# Refining a minibinder against a DUF4037 domain-containing protein

The target is a DUF4037 domain-containing protein from Lachnospiraceae, possibly one domain of a longer chain.

Target sequence: MAGVARLSTMRNINVLVDKTGVLEAMKEELTEYPERLRKAVLNASYPYIWDEENVGRAVLRKDIVFNHHVFQHSLDLFLQTLYALNKVYFPSWKRIEQYIHSFPLKPRDCYSRMQKAIALSVCAETIEESYAIWRELVEELKEIVEEKEINNQ

The binder is a 75-residue minibinder.

Starting design: MSKATIEKKLSIEGKVEILMVSVEDDDDPAYIVVAYTSDPDDPDPALLDIPRADTKEDAEEALERFARAAKRRLQ

This is the structural model for those sequences.
Amino acid sequence: MAGVARLSTMRNINVLVDKTGVLEAMKEELTEYPERLRKAVLNASYPYIWDEENVGRAVLRKDIVFNHHVFQHSLDLFLQTLYALNKVYFPSWKRIEQYIHSFPLKPRDCYSRMQKAIALSVCAETIEESYAIWRELVEELKEIVEEKEINNQ
Amino acid sequence: MSKATIEKKLSIEGKVEILMVSVEDDDDPAYIVVAYTSDPDDPDPALLDIPRADTKEDAEEALERFARAAKRRLQ
């Protein structure tokens, strides 16, 4: 939520024109992932994965559709965080399982716990279990990020 | 792990960087454009936008759009 608002606001800010122009990328080399980009993505994502107010309200009320909305946003930020942590560009929602399995920096059983949290979220009787699994997974990811990061937070 | 290539890179006076990246994702290549602040006087880098594009042409258009907007806003 906050990350999205900041992105929209930043797009409307006046920016100094770079009179030196365009730097062309090297197409044929293995692409670096710039460290400033990684920090920028992390700053915009990892602090906002868990929106306790809306998630807690959705779960307390057993509001399946609202929880789906909030949970989808949380998943997006989680994946943006996870990909940036591992220095991988996040091109689409396709093949998430394969990508997660390839990442060295991730919570244990990350994909299976994510899938379970998703599956349990569609039913009022299991939505609290979904919440608990997802909260734990998010906290573990945040711990990995904080251990790895050199930012002062 | 899929391979990613920075196809184009724009640097606007060291204040903003815009990258167009192609990602080889099986038989379905994807293009993303990332724009972030790179001002050395700002220690807290910020992400401006990450539009994704279905084609290289759409990605190039997005990159040019961000570049024009950035240049136009400077005095």

No laboratory test stands behind what follows: the structures, and every statement about binding, are output from a structure prediction model.

In the starting pose, the binder laid three strands and a loop against the target. On strand 1, A4 paired backbone to backbone with the target's T31, and E7 formed a salt bridge with the target's K27. Strands 2 and 3 placed V21, V23 and I32 over the target's Y89 and P91, while D25 and D28 met its R95 and K94. Y36 and the loop residues P45 and L47 covered a target helix running from R36 to A44. In each round, edits were made to the best design so far, called the template.

Round 1. The edits were A4->L + R73->Y. The pair was predicted to destabilize the complex severely, so the template stayed as it was. A4, on strand 1, had rested its small side chain against the target's Y89, whereas R73, on the helix, had no lasting contact. The model could not place the variant reliably, so its new contacts are unknown. Leucine may simply have been too large for the space alanine filled, though the edits were not separated.

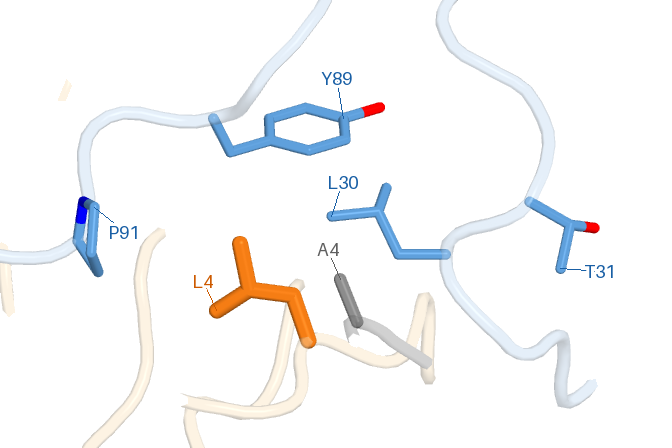
A4->L near the target's L30, T31, Y89 and P91, with the old side chain in gray, the new one in orange and the target in blue. The close-ups each come from a single predicted structure, whose polar contacts are dashed; the description keeps to bonds found in a majority of the models.

Round 2. The next edits were E13->Q + S38->A + D44->L. The variant scored level with the template, which was kept. All three positions are in loops. E13 had lightly met the target's L16 and V17, and Q13 shifted to N14; residue 38 stayed in light contact with R36; and L44 lost D44's slight touch on N43. Contacts this light probably had little to lose.

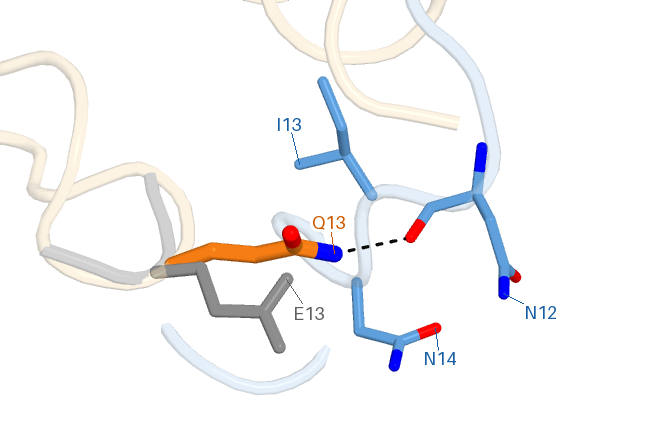
E13->Q, with the old binder laid onto the new pose, near the target's N12, I13 and N14.

Round 3. Here the edits were D26->A + V34->I + L74->I. No real change in binding was predicted, and the template stayed. In its loop, residue 26 kept a light contact with the target's R95. On strand 3, I34 held V34's place against L37 and also reached Y89, while I74, on the helix, lost L74's contact with V15. Valine and isoleucine are both greasy, which may be why the swap at 34 was tolerated.

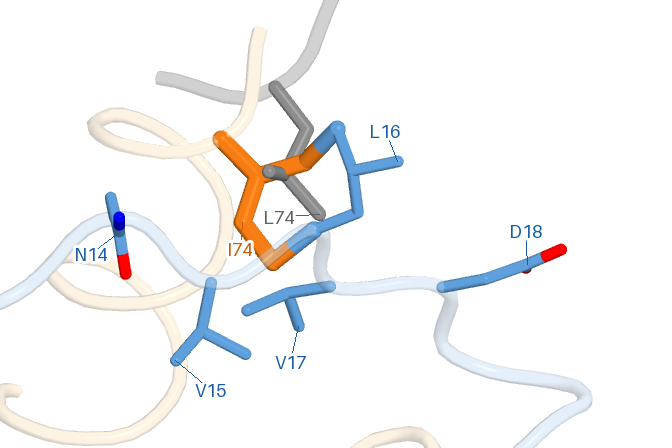
L74->I near the target's N14, V15, L16, V17 and D18.

Round 4. The edits were Y31->W + R52->N. This variant was expected to be a stronger binder, and it became the new template. Residue 31, on strand 3, made no lasting target contact before or after. R52, on strand 4, had lightly touched the target's F90 and P91, and N52 did not. The pose shifted, but the listed contacts do not explain the gain.

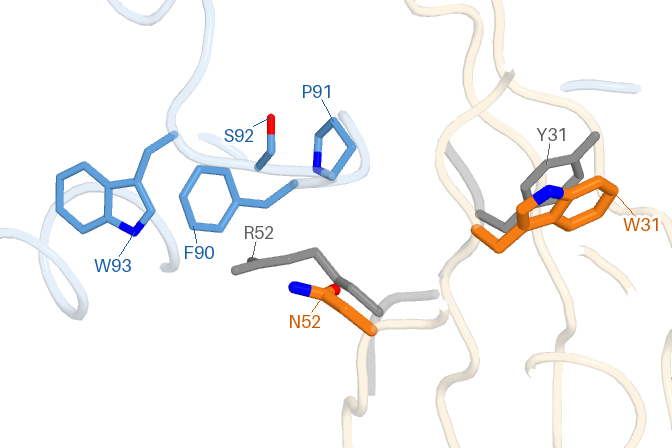
Y31->W and R52->N near the target's F90, P91, S92 and W93.

Round 5. L19->I + Y36->D came next. The variant scored far below the template, and neither edit was kept. L19, on strand 2, had sat against the target's P34, and Y36, on strand 3, had covered R36 and L37. No reliable pose emerged for the variant. Aspartate lacks tyrosine's broad aromatic surface, a likely handicap beside L37, but L19->I may have contributed.

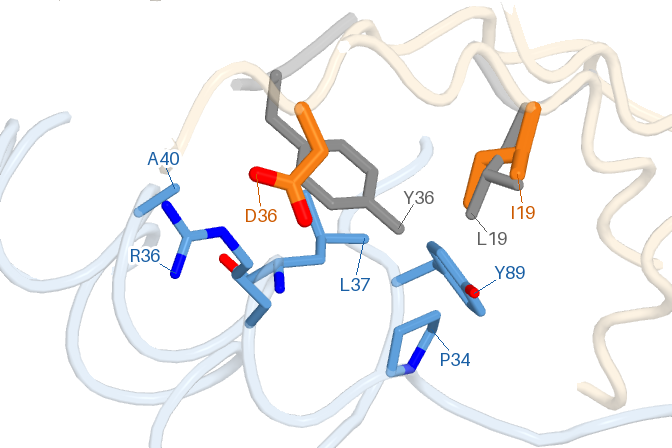
L19->I and Y36->D, laid onto the earlier design's pose, near the target's P34, R36, L37, A40 and Y89.

Round 6. The edits were S11->N + P29->I. They were predicted to stabilize the complex, and both were carried forward. Neither S11, on strand 1, nor P29, on strand 3, touched the target steadily before or after. The visible gains lay elsewhere: D25 formed a hydrogen bond with the target's Y99, and D28 a salt bridge with R95. Opposite charges make the second gain a plausible help, but how the edits led to it is unclear.

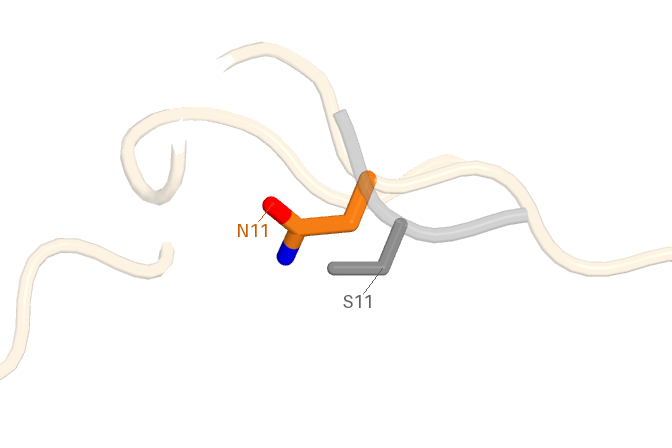
S11->N, at a site where no target residue is close enough to be drawn.

Round 7. The edits tried were D42->E + N52->M. The result was expected to be a weaker binder, and the template was retained. In its loop, D42 had made a backbone hydrogen bond to the target's R36; E42 kept only a light contact there. On strand 4, M52 gained a slight touch on P91 where N52 had none. The missing hydrogen bond is the obvious loss, but the contacts do not prove it was the cause.

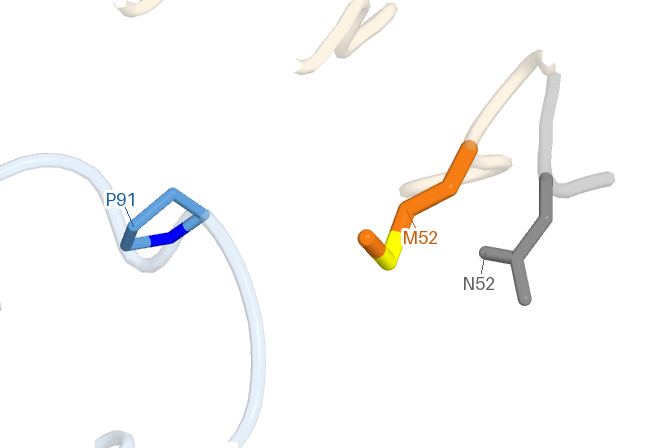
N52->M, with the old binder laid onto the new pose, near the target's P91.

Round 8. Strand 1 was edited again, with A4->R + A53->S. The variant scored below the template and was dropped. A4 had made a backbone hydrogen bond to the target's T31 and rested on Y89. R4 lost that bond, yet it reached L30 and Y89, and its side chain hydrogen-bonded to the backbone of K87. Residue 53, on strand 4, was clear of the target throughout. A long, charged side chain may suit this snug position poorly, despite its new contacts.

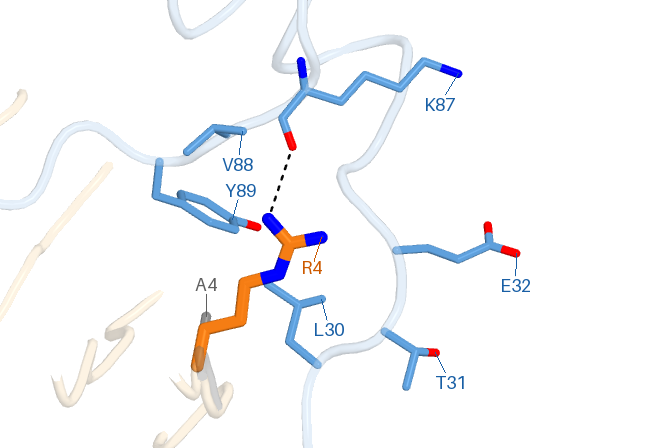
A4->R, with the old binder laid onto the new pose, near the target's L30, T31, E32, K87, V88 and Y89.

Round 9. The edits were K3->Y + Y36->N + L47->F. Together they were predicted to destabilize the complex severely, and the template was unchanged. K3, on strand 1, had formed a salt bridge with the target's E29; Y36 had covered R36 and L37; and L47, in its loop, had nestled against A40, V41 and A44. The variant's pose was too uncertain to show what replaced these contacts. Asparagine, like the aspartate tried earlier, cannot supply an aromatic ring at 36, but three edits share this result.

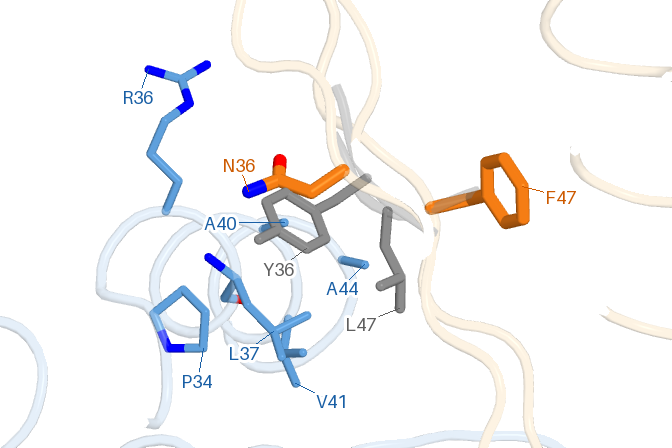
Y36->N and L47->F, laid onto the earlier design's pose, near the target's P34, R36, L37, A40, V41 and A44.

Round 10. This round combined D26->W + A30->L + P45->N. It was expected to give a weaker binder, so the template stood. W26 kept D26's contact with the target's R95 and added Q98, and L30, on strand 3, still met P91. In the loop, P45 had covered R36, K39 and A40 and made a backbone hydrogen bond to N43; N45 instead hydrogen-bonded to R36 and kept only K39 and A40. Backbone hydrogen bonds from T37 and D42 to R36 also vanished. Polar asparagine may cover this patch less well than proline, though no edit was isolated.

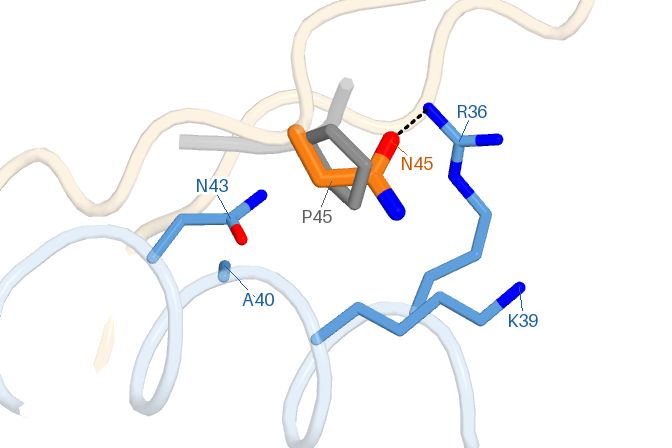
P45->N, with the old binder laid onto the new pose, near the target's R36, K39, A40 and N43.

Round 11. A single edit was made, P51->V. It scored above the template and replaced it. Residue 51, on strand 4, had no lasting target contact in either form. Elsewhere, I32 settled against the target's Y89, and N52's side chain hydrogen-bonded to the backbone of P91, while L47 lost V41. Valine leaves the backbone freer than proline does, which may have let the strands settle differently.

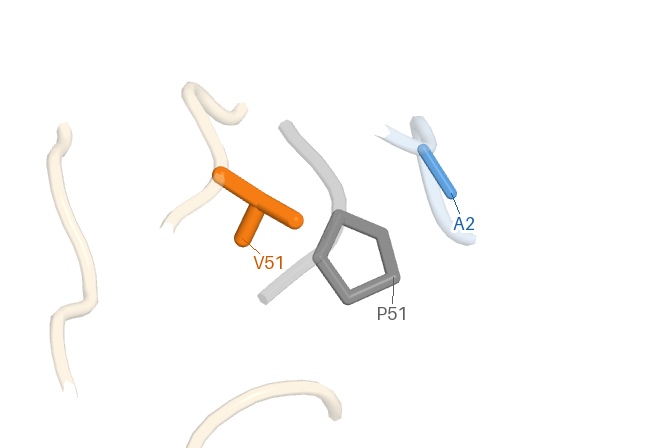
P51->V, with the old binder laid onto the new pose, near the target's A2.

Round 12. The edits were L47->S + R65->L. The variant was expected to be a far weaker binder, and the template was kept. L47 had rested on the target's A40 and A44, but S47 reached only A40. Residue 65, on the helix, touched nothing on the target before or after. Serine is smaller and more polar than leucine, so it probably covers the helix less well, although R65->L was not tested separately.

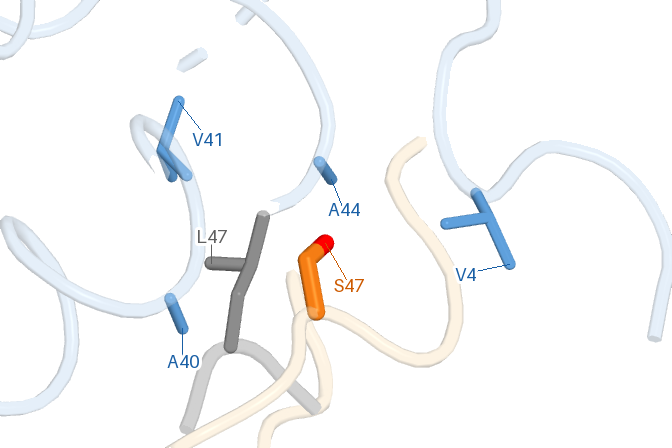
L47->S near the target's V4, A40, V41 and A44.

Round 13. Three edits were tried, A30->V + N52->R + K71->R. The set was predicted to stabilize the complex, and it became the new template. V30 stayed on the target's P91, as A30 had. R52, the starting residue restored, traded N52's hydrogen bond to the backbone of P91 for a light touch. Residue 71, on the helix, stayed clear of the target, and D25 newly met P91. Valine's extra greasy surface may have helped at P91, but the edits came as a set.

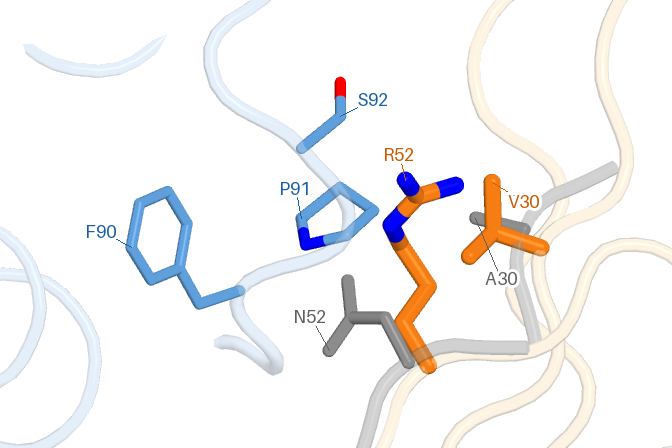
A30->V and N52->R near the target's F90, P91 and S92.

Round 14. The edits were D44->E + R71->K. Predicted binding was essentially unchanged, and the template stayed. D44 had hydrogen-bonded to the target's N43, while E44 only brushed it. Residue 71 remained out of contact. Both swaps preserved charge, which fits the flat result, and the earlier D44->L had also been tolerated in its own set.

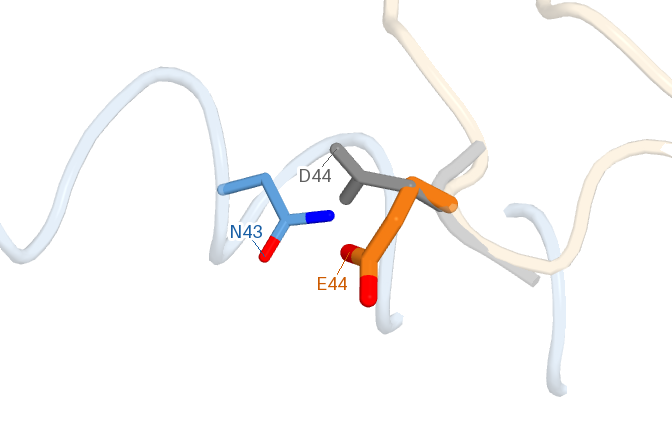
D44->E, with the old binder laid onto the new pose, near the target's N43.

Round 15. K9->Q + D42->L followed. The variant scored about even with the template, which was not replaced. On strand 1, Q9 lost K9's salt bridge with the target's E28, and L42 lost D42's backbone hydrogen bond to R36. Neither contact seems to have counted for much. This also weakens the case for blaming the lost bond at 42 for the setback with D42->E.

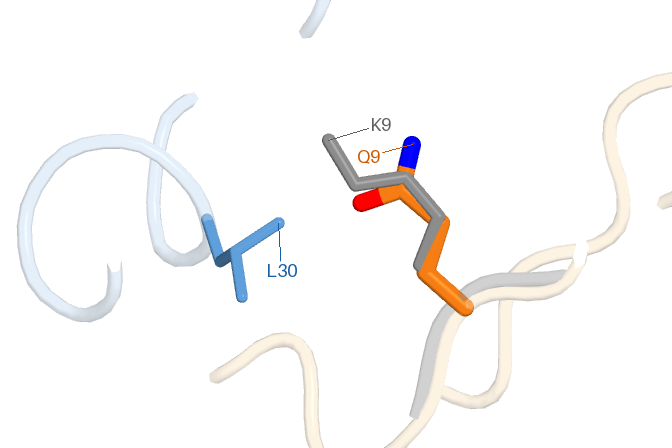
K9->Q, with the old binder laid onto the new pose, near the target's L30.

Round 16. The edits were I32->W + S38->K. They were predicted to destabilize the complex, so the template held. On strand 3, I32 had sat against the target's Y89. W32 kept that contact, added F90, and formed a side-chain hydrogen bond to F90's backbone. Residue 38 met R36 lightly in both forms. More contacts did not mean better predicted binding here; tryptophan's bulk may have strained the fit.

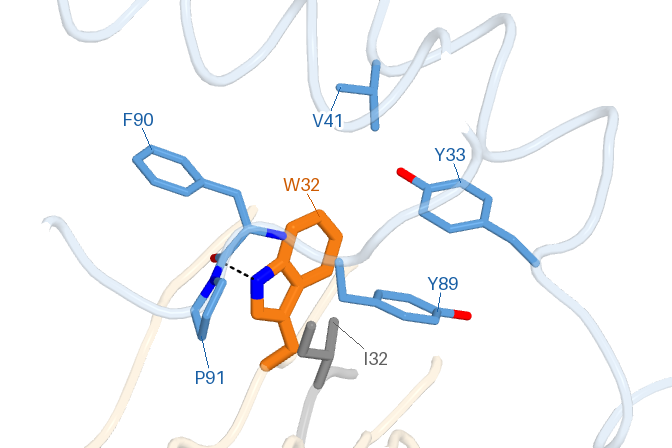
I32->W near the target's Y33, V41, Y89, F90 and P91.

Round 17. The loop was edited again, with P45->A + A46->E + R71->G. No meaningful change was predicted, and the template was kept. A45 preserved P45's contacts with the target's R36, K39 and A40 and its backbone hydrogen bond to N43. E46 touched A40 as lightly as A46 had, and residue 71 stayed clear. Around R36, hydrogen bonds from T37 and D44 appeared as D39's was lost. Alanine is small and nonpolar, which is apparently enough at 45.

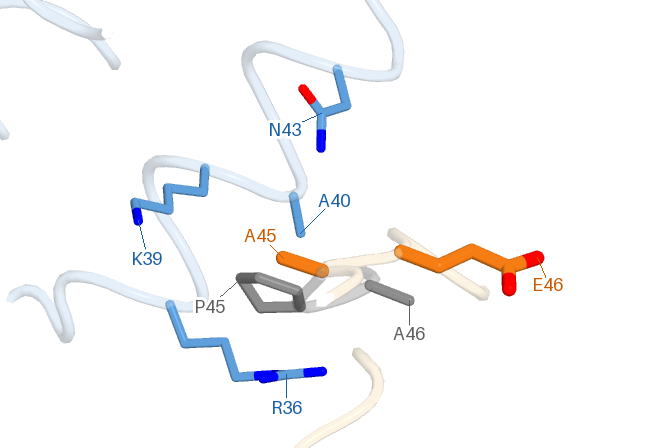
P45->A and A46->E near the target's R36, K39, A40 and N43.

Round 18. The edits were V30->D + P45->A + L47->W. The variant scored far below the template and was rejected. D30 kept the target's P91 and gained a hydrogen bond to S92 and a salt bridge with K94. A45, however, lost all its contacts, and W47 only grazed A40. D25 also let go of P91 and its backbone hydrogen bond to R95. Tryptophan may be too bulky beside the helix's small alanines, but the three edits cannot be untangled.

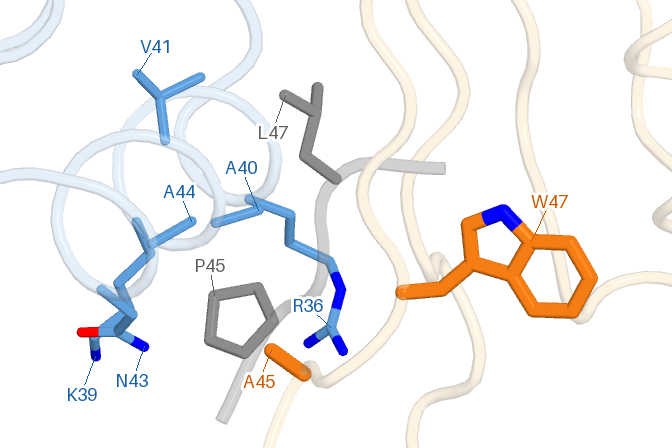
P45->A and L47->W near the target's R36, K39, A40, V41, N43 and A44.

Round 19. One edit was made alone, L10->E. It was predicted to leave binding about where it was, and the template remained. L10, on strand 1, had rested on the target's L23, and E10 lost that contact. A charged glutamate would not be expected to replace a greasy contact, so this one was probably worth little.

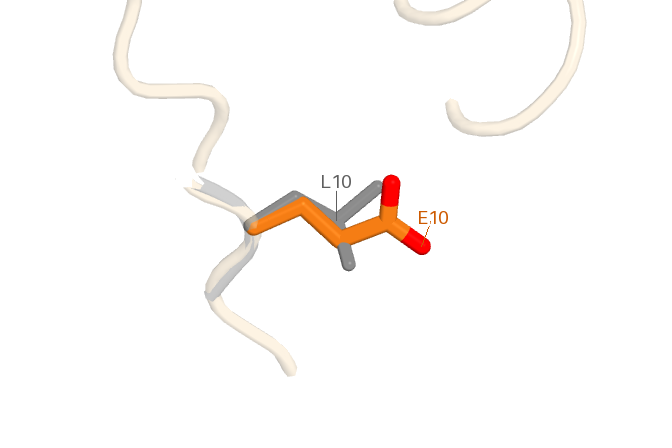
L10->E, with the old binder laid onto the new pose, at a site where no target residue is close enough to be drawn.

The best design was therefore the template set in round 13. It differs from the start by S11->N, P29->I, A30->V, Y31->W, P51->V and K71->R, and is expected to be a far stronger binder.

Final design: MSKATIEKKLNIEGKVEILMVSVEDDDDIVWIVVAYTSDPDDPDPALLDIVRADTKEDAEEALERFARAARRRLQ

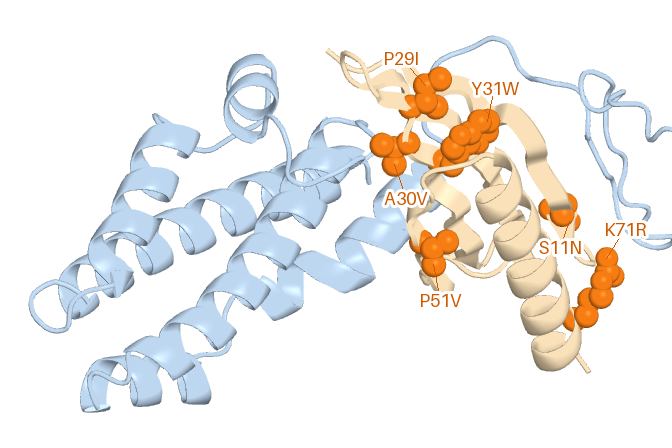
The whole final complex, with the target in pale blue, the binder in pale orange and the side chains that differ from the start as orange spheres.

What does this target want from a binder? The predictions favor compact, greasy side chains facing its Y89 and P91. Alanine at 4, valine at 30 and isoleucine at 32 served there, while leucine or arginine at 4 and tryptophan at 32 appeared only in losing variants. Against the helix from R36 to A44, they favor tyrosine at 36 and leucine at 47. Aspartate or asparagine at 36, and serine, phenylalanine or tryptophan at 47, all fell in sets that scored far lower. Position 45 accepted proline, and alanine in one set, but asparagine came with a loss.

The target's K27, K94 and R95 call for acids, supplied by E7, D25 and D28; these were never edited, so their value is inferred from contacts alone. Positions 10 and 44 look forgiving, as does 9, where a lost salt bridge cost little in a paired test. Several gains came from edits that never touched the target, so residues behind the interface deserve attention too. What to avoid is bulk in snug places, polar replacements at 36 and 47, and the assumption that an added contact must improve binding. Most edits were tested in groups, so these remain leanings, not rules.